This site on a bacterial polymerase beta nucleotidyltransferase domain-containing protein poses a mixed chemical problem. Charged and polar groups lie among aliphatic side chains from helix, strand and loop, so a binder must cover nonpolar surface without stranding groups that need hydrogen bonds.

Target sequence: MVTEIYINRIKEILQKHLTNNEKVFIFGSSVDGEKFGDVDLAVVSEQSVDERIMRQIREDLEESTLPYKFDLVDINQTNDPFRTRVLNGPKLWII

Starting nanobody (VHH): QVQLVESGGGLVQPGGSLRLSCAASGFTFSDYSMNWVRQPPGKGLEWVSAISESGSYPYYADSVEGRFTIIRDNDKKMVYLQMTSLKTEDTAVYYCARVEGLFFGSNGSRIDPEGQGTQVTVSS

This is the structural model for those sequences.
Amino acid sequence: MVTEIYINRIKEILQKHLTNNEKVFIFGSSVDGEKFGDVDLAVVSEQSVDERIMRQIREDLEESTLPYKFDLVDINQTNDPFRTRVLNGPKLWII
Amino acid sequence: QVQLVESGGGLVQPGGSLRLSCAASGFTFSDYSMNWVRQPPGKGLEWVSAISESGSYPYYADSVEGRFTIIRDNDKKMVYLQMTSLKTEDTAVYYCARVEGLFFGSNGSRIDPEGQGTQVTVSS
Repeated sequence: MVTEIYINRIKEILQKHLTNNEKVFIFGSSVDGEKFGDVDLAVVSEQSVDERIMRQIREDLEESTLPYKFDLVDINQTNDPFRTRVLNGPKLWII
Repeated sequence: QVQLVESGGGLVQPGGSLRLSCAASGFTFSDYSMNWVRQPPGKGLEWVSAISESGSYPYYADSVEGRFTIIRDNDKKMVYLQMTSLKTEDTAVYYCARVEGLFFGSNGSRIDPEGQGTQVTVSS
């Protein structure tokens, strides 16, 4: 279960590293079945995000007090079947 | 004791607009995300839209994104669905529903409607 308080904390972590040019959404189906579980995040931008920035975000999410396991992907670094499935599926834009 | 009362449905032509309302009572409204689900004729429930507890995070099924807008008013304990560019496939009974936390799935059968719903018919 993902609540607005936790979304706001995720957003705060992301905004420490991202610029105004990136968008981020939550995707996947895990949140409707469990109280705490996996949170899948996708970054969307015109160009791939620097991998050092992506690593820093993953570290901050892992070191947070948030009760989730995070999977962070850059849409530009994904294959076409995955990208098509994720972009055409349910998603919650947070940035 | 928990009540969700849907209203605002009707008959419209394709391309038309409607605004649905949902009046809530009998629970702490601001503790719940609010959702719209719909049941097309002869089909199961489809999830349409949701909005987070304070109203900060609306989100939509792909089939309605860009055409529908969900908003809530926690002072009045109301949820609204503003529908534009209506299509014949939008024809359904629409229900609002409360969920603890955000519902983030494609399967509307995981949400149980609590009200009688409001009929939307889009027909030329």

Numbering is sequential along each chain and follows no antibody scheme. All structures and effects on binding come from computation, not experiment.

## Variant 1: E100N

E100N leaves predicted binding essentially unchanged. Glutamate and asparagine both only graze target M1, suggesting that this position needs no charge. Binder V99 gains packing against M1, but the starting design remains the running best.

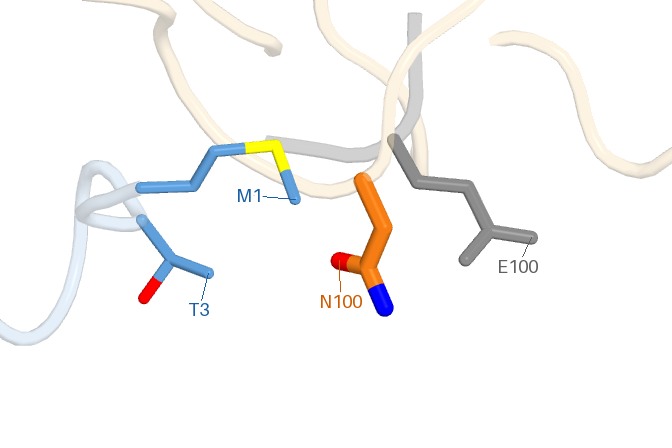
E100N near target M1 and T3, with the old side chain gray, the new one orange and target residues blue. Each close-up shows one of several predicted models, with close polar atoms joined by dashes; some don't hold up in repeat predictions, and the text doesn't count them.

## Variant 2: L102I

L102I performs about as well as the running best in silico and is not kept. Both isomers form a main-chain hydrogen bond with the backbone of target V2. Isoleucine adds packing against target I7 and L92, and binder V99 meets target M1, without evident benefit.

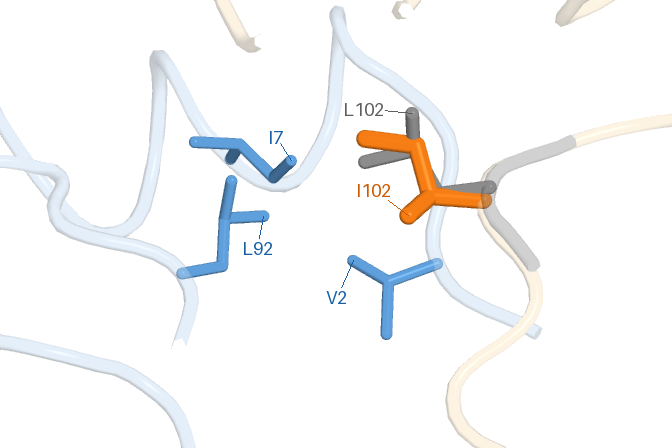
L102I beside target V2, I7 and L92.

## Variant 3: S52K

S52K makes the nanobody far less likely to bind, by the model, and is rejected. Serine rests against target E4 and hydrogen-bonds to it, whereas the lysine variant has no reliable placement. Despite its complementary charge, lysine may be too long for this space.

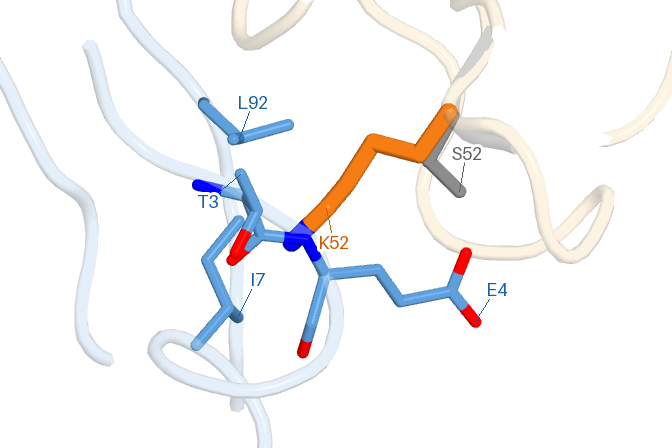
S52K laid onto the earlier pose, with target T3, E4, I7 and L92.

## Variant 4: L102I and F103Y

Together, L102I and F103Y give a large predicted gain and become the running best. I102 keeps the backbone bond to target V2 and contacts target L92. Where F103 has no stable partner, Y103 lies against target M1 and hydrogen-bonds to target D32. Binder W47 also meets target P90.

Since L102I alone is neutral, the gain probably depends on tyrosine, which adds a hydroxyl to the ring, although the changes may cooperate.

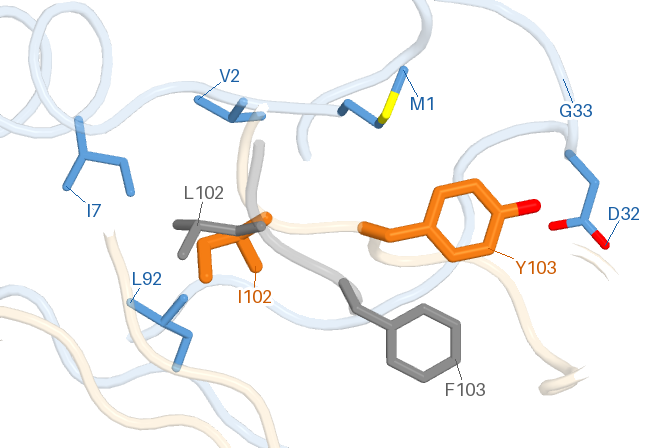
L102I and F103Y with target M1, V2, I7, D32, G33 and L92.

## Variant 5: S54H

With S54H, the modelled interaction gets much weaker, so serine stays. Histidine retains the backbone hydrogen bond to target E4 but loses the side-chain one. Despite some new packing elsewhere, binder E53 loses its backbone bond to E4, and binder Y59 leaves target P90 and K91. A small hydroxyl seems to suit this carboxylate better than a ring.

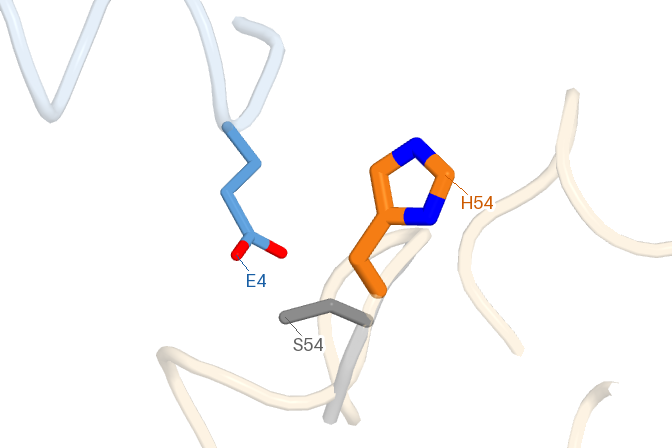
S54H beside target E4.

## Variant 6: R110L

R110L is predicted to diminish binding sharply and is dropped. Arginine lies against target D32, while leucine finds no lasting contact. A positive charge near that aspartate may help, although no salt bridge is seen.

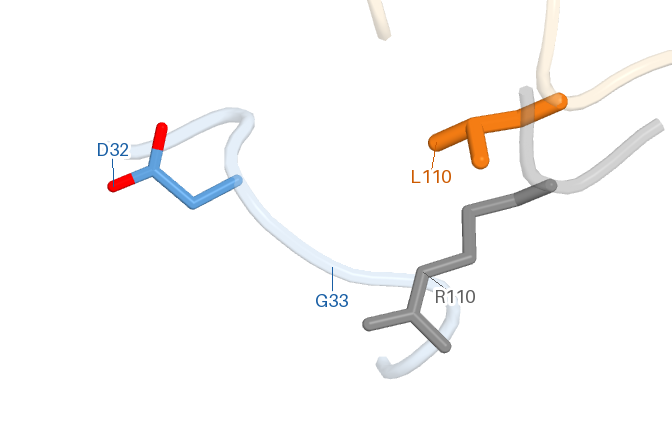
R110L near target D32 and G33.

## Variant 7: Y59R

Y59R underperforms in silico by a wide margin and is discarded. Tyrosine spans target P90, K91 and L92, but arginine reaches only L92. Binder W47 and Y103 also lose their packing against target P90 and M1, respectively. A flexible cation probably covers this stretch less well than a flat ring.

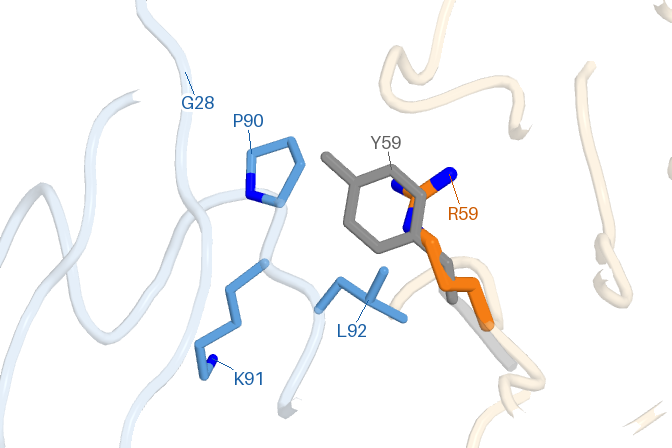
Y59R with target G28, P90, K91 and L92.

## Variant 8: Y59I

Y59I brings a large predicted loss, so tyrosine is retained. Isoleucine still touches target P90, K91 and L92, and binder E65 even gains a salt bridge to K91. These contacts do not explain the loss.

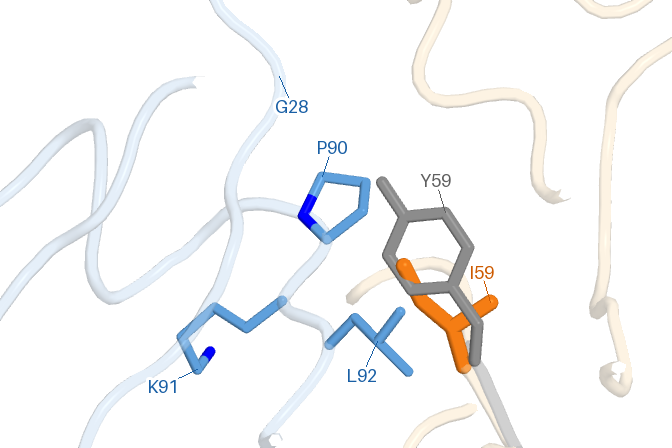
Y59I with target G28, P90, K91 and L92.

## Variant 9: S56Y and V99I

Combining S56Y with V99I greatly weakens the modelled interaction, and neither is kept. The hydrogen bond from S56 to target E4 gives way to glancing contact with target E4 and K11. Target M1 loses binder positions 99 and 103 while gaining E100, and binder Y59 slips off target P90 and K91. Either change could be responsible.

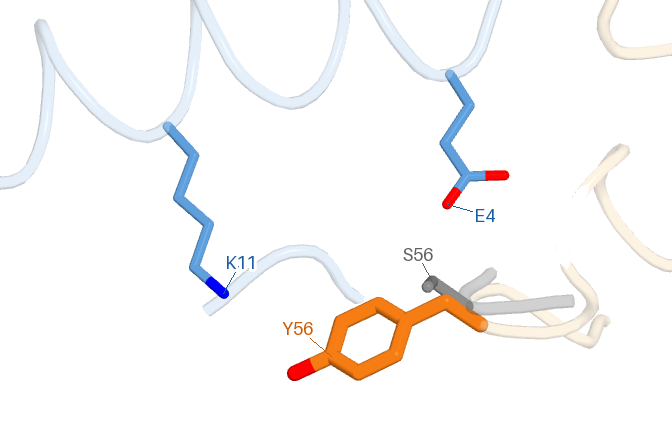
S56Y near target E4 and K11.

## Variant 10: V99L

V99L is predicted to boost binding and joins the running best. Leucine packs against target M1, as valine does, and binder F104 gains a backbone-to-backbone hydrogen bond with target S29. The longer side chain may settle the binder loop into a shape that permits this bond.

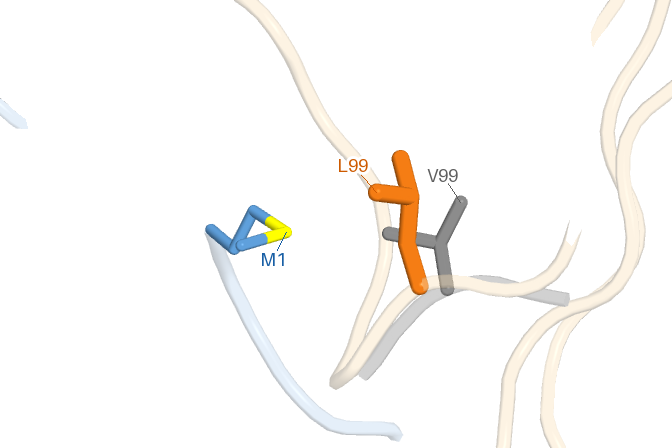
V99L beside target M1.

## Variant 11: E100L

By the model, E100L is much less likely to bind and is set aside. Glutamate only brushes target M1 and T3, yet leucine leaves the complex without a dependable arrangement. Direct contacts do not explain this. Given the earlier tolerance of asparagine, the loop may need a polar residue here.

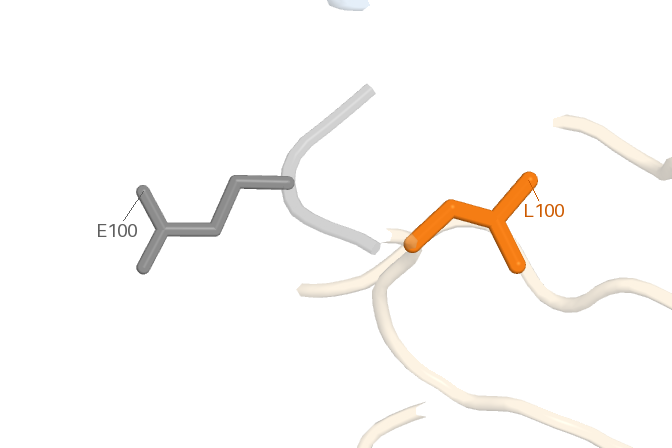
E100L laid onto the earlier pose, with no target residue close enough to be drawn.

## Variant 12: G101F

A large predicted loss follows G101F, which is not adopted. Glycine skims target M1, V2 and T3, whereas the phenylalanine variant cannot be placed with confidence. The ring may crowd the target's N-terminus, or the loop may need glycine's backbone freedom.

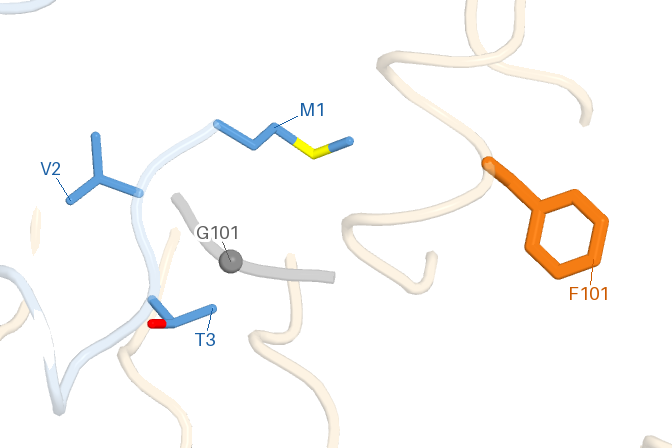
G101F laid onto the earlier pose, with target M1, V2 and T3.

## Variant 13: I102D

I102D heavily underperforms the running best in silico, so isoleucine stays. I102 pairs with the backbone of target V2 and touches target L92, but with aspartate no convincing binding mode emerges. Burying a carboxylate among these nonpolar residues is probably costly.

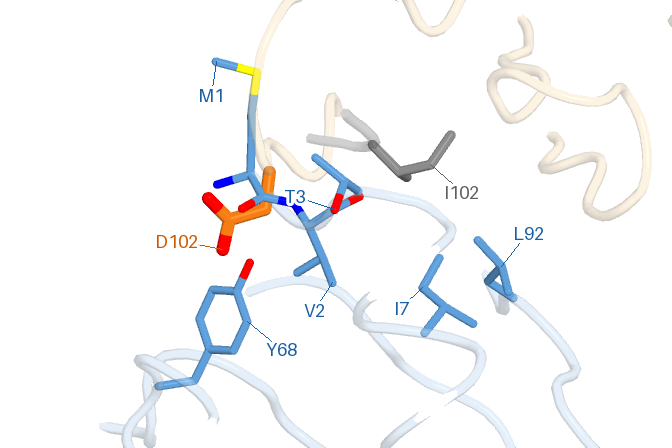
I102D laid onto the earlier pose, with target M1, V2, T3, I7, Y68 and L92.

## Variant 14: G101L

G101L is predicted to diminish binding greatly and is rejected. Glycine's light contact with target M1, V2 and T3 gives way to an uncertain placement. Because leucine fares like phenylalanine, the likely problem is bulk or lost flexibility rather than aromaticity.

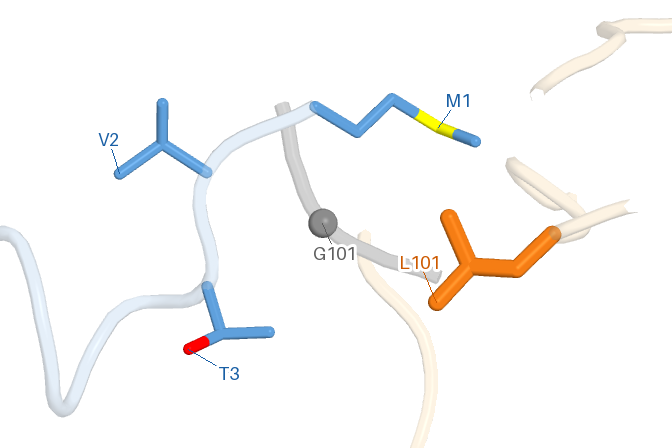
G101L laid onto the earlier pose, with target M1, V2 and T3.

## Variant 15: Y57F and G101F

With Y57F and G101F, the modelled interaction gets far weaker, and the running best stands. Y57 covers target E4, I7, N8, L92 and I94 and hydrogen-bonds to N8, while G101 skirts the target's N-terminus. The variant has no reliable pose. G101F alone has the same effect, so the value of the tyrosine hydroxyl remains unknown.

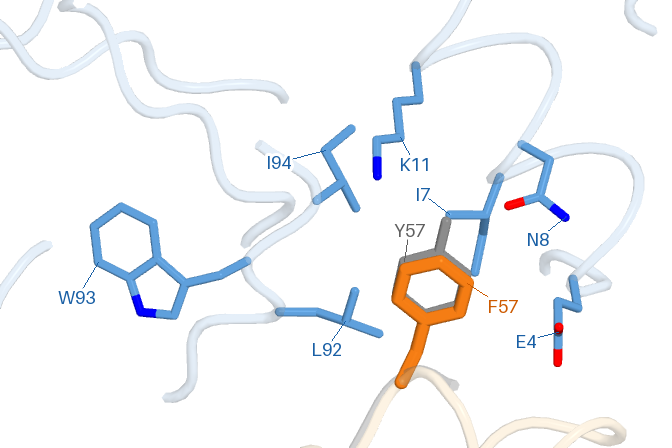
Y57F laid onto the earlier pose, with target E4, I7, N8, K11, L92, W93 and I94.

## Variant 16: L99V and S106R

Pairing L99V with S106R produces a large predicted loss, and both are discarded. Position 99 lets go of target M1, position 106 trades packing against target V31 for a faint touch on target D32, and binder F104 loses its backbone bond to target S29. Undoing V99L plausibly explains part of the loss, but arginine's share is not isolated.

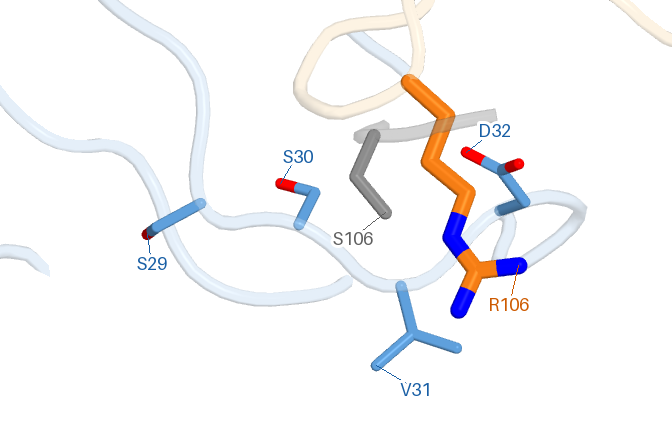
S106R near target S29, S30, V31 and D32.

## Variant 17: I102V and F104N

The variant carrying I102V and F104N is far less likely to bind, by the model, and is not kept. In the running best, these positions bond to the backbone of target V2 and S29, respectively. Both touch target L92, and F104 also covers target V2 and I26. No trustworthy complex is predicted after the changes. Reduced nonpolar packing is a plausible cause, but neither change is tested alone.

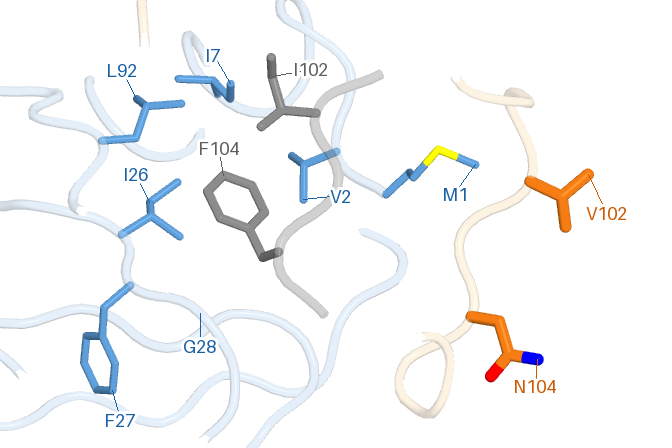
I102V and F104N laid onto the earlier pose, with target residues including V2, I7, I26 and L92.

## Final design

The overall best is variant 10, which carries V99L, L102I and F103Y. It far outperforms the starting nanobody in silico, and its interface is predicted with confidence.

Final sequence: QVQLVESGGGLVQPGGSLRLSCAASGFTFSDYSMNWVRQPPGKGLEWVSAISESGSYPYYADSVEGRFTIIRDNDKKMVYLQMTSLKTEDTAVYYCARLEGIYFGSNGSRIDPEGQGTQVTVSS

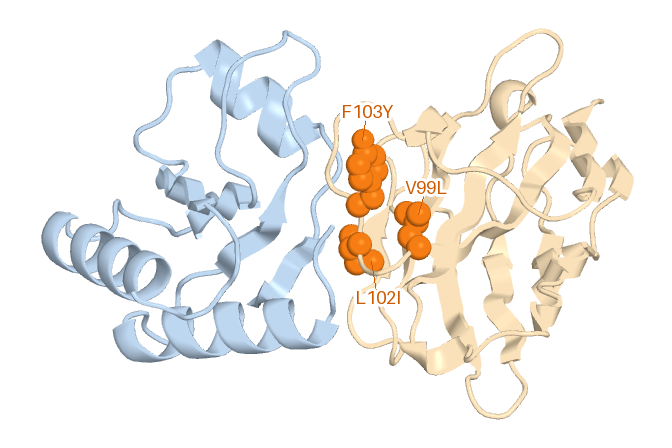
The final complex, with the target pale blue, the binder pale orange and side chains that differ from the start as orange spheres.

## What the target favors

Around target E4, the predictions favor small hydrogen-bond donors, supplied by binder S52, S54 and S56. Nearby, binder Y57 bridges the target's helix and strand, and tyrosine is preferred to arginine or isoleucine at binder position 59, over target P90 to L92.

The binder's long loop fares best with nonpolar packing combined with backbone hydrogen bonds. L99 and Y103 lie against target M1, while I102 and F104 meet target L92 and pair with the main chain of target V2 and S29. Binder S106 covers target V31. The model also favors a polar residue at binder position 100, glycine at 101 and arginine at 110, although the contacts of R110 and Y103 with target D32 do not persist in the final interface.

The predictions argue against bulky replacements in the serine cluster or at binder position 101, a negative charge at 102, and leucine at 100 or 110. They also favor caution at lightly contacting positions, where a single change can undo the modelled complex.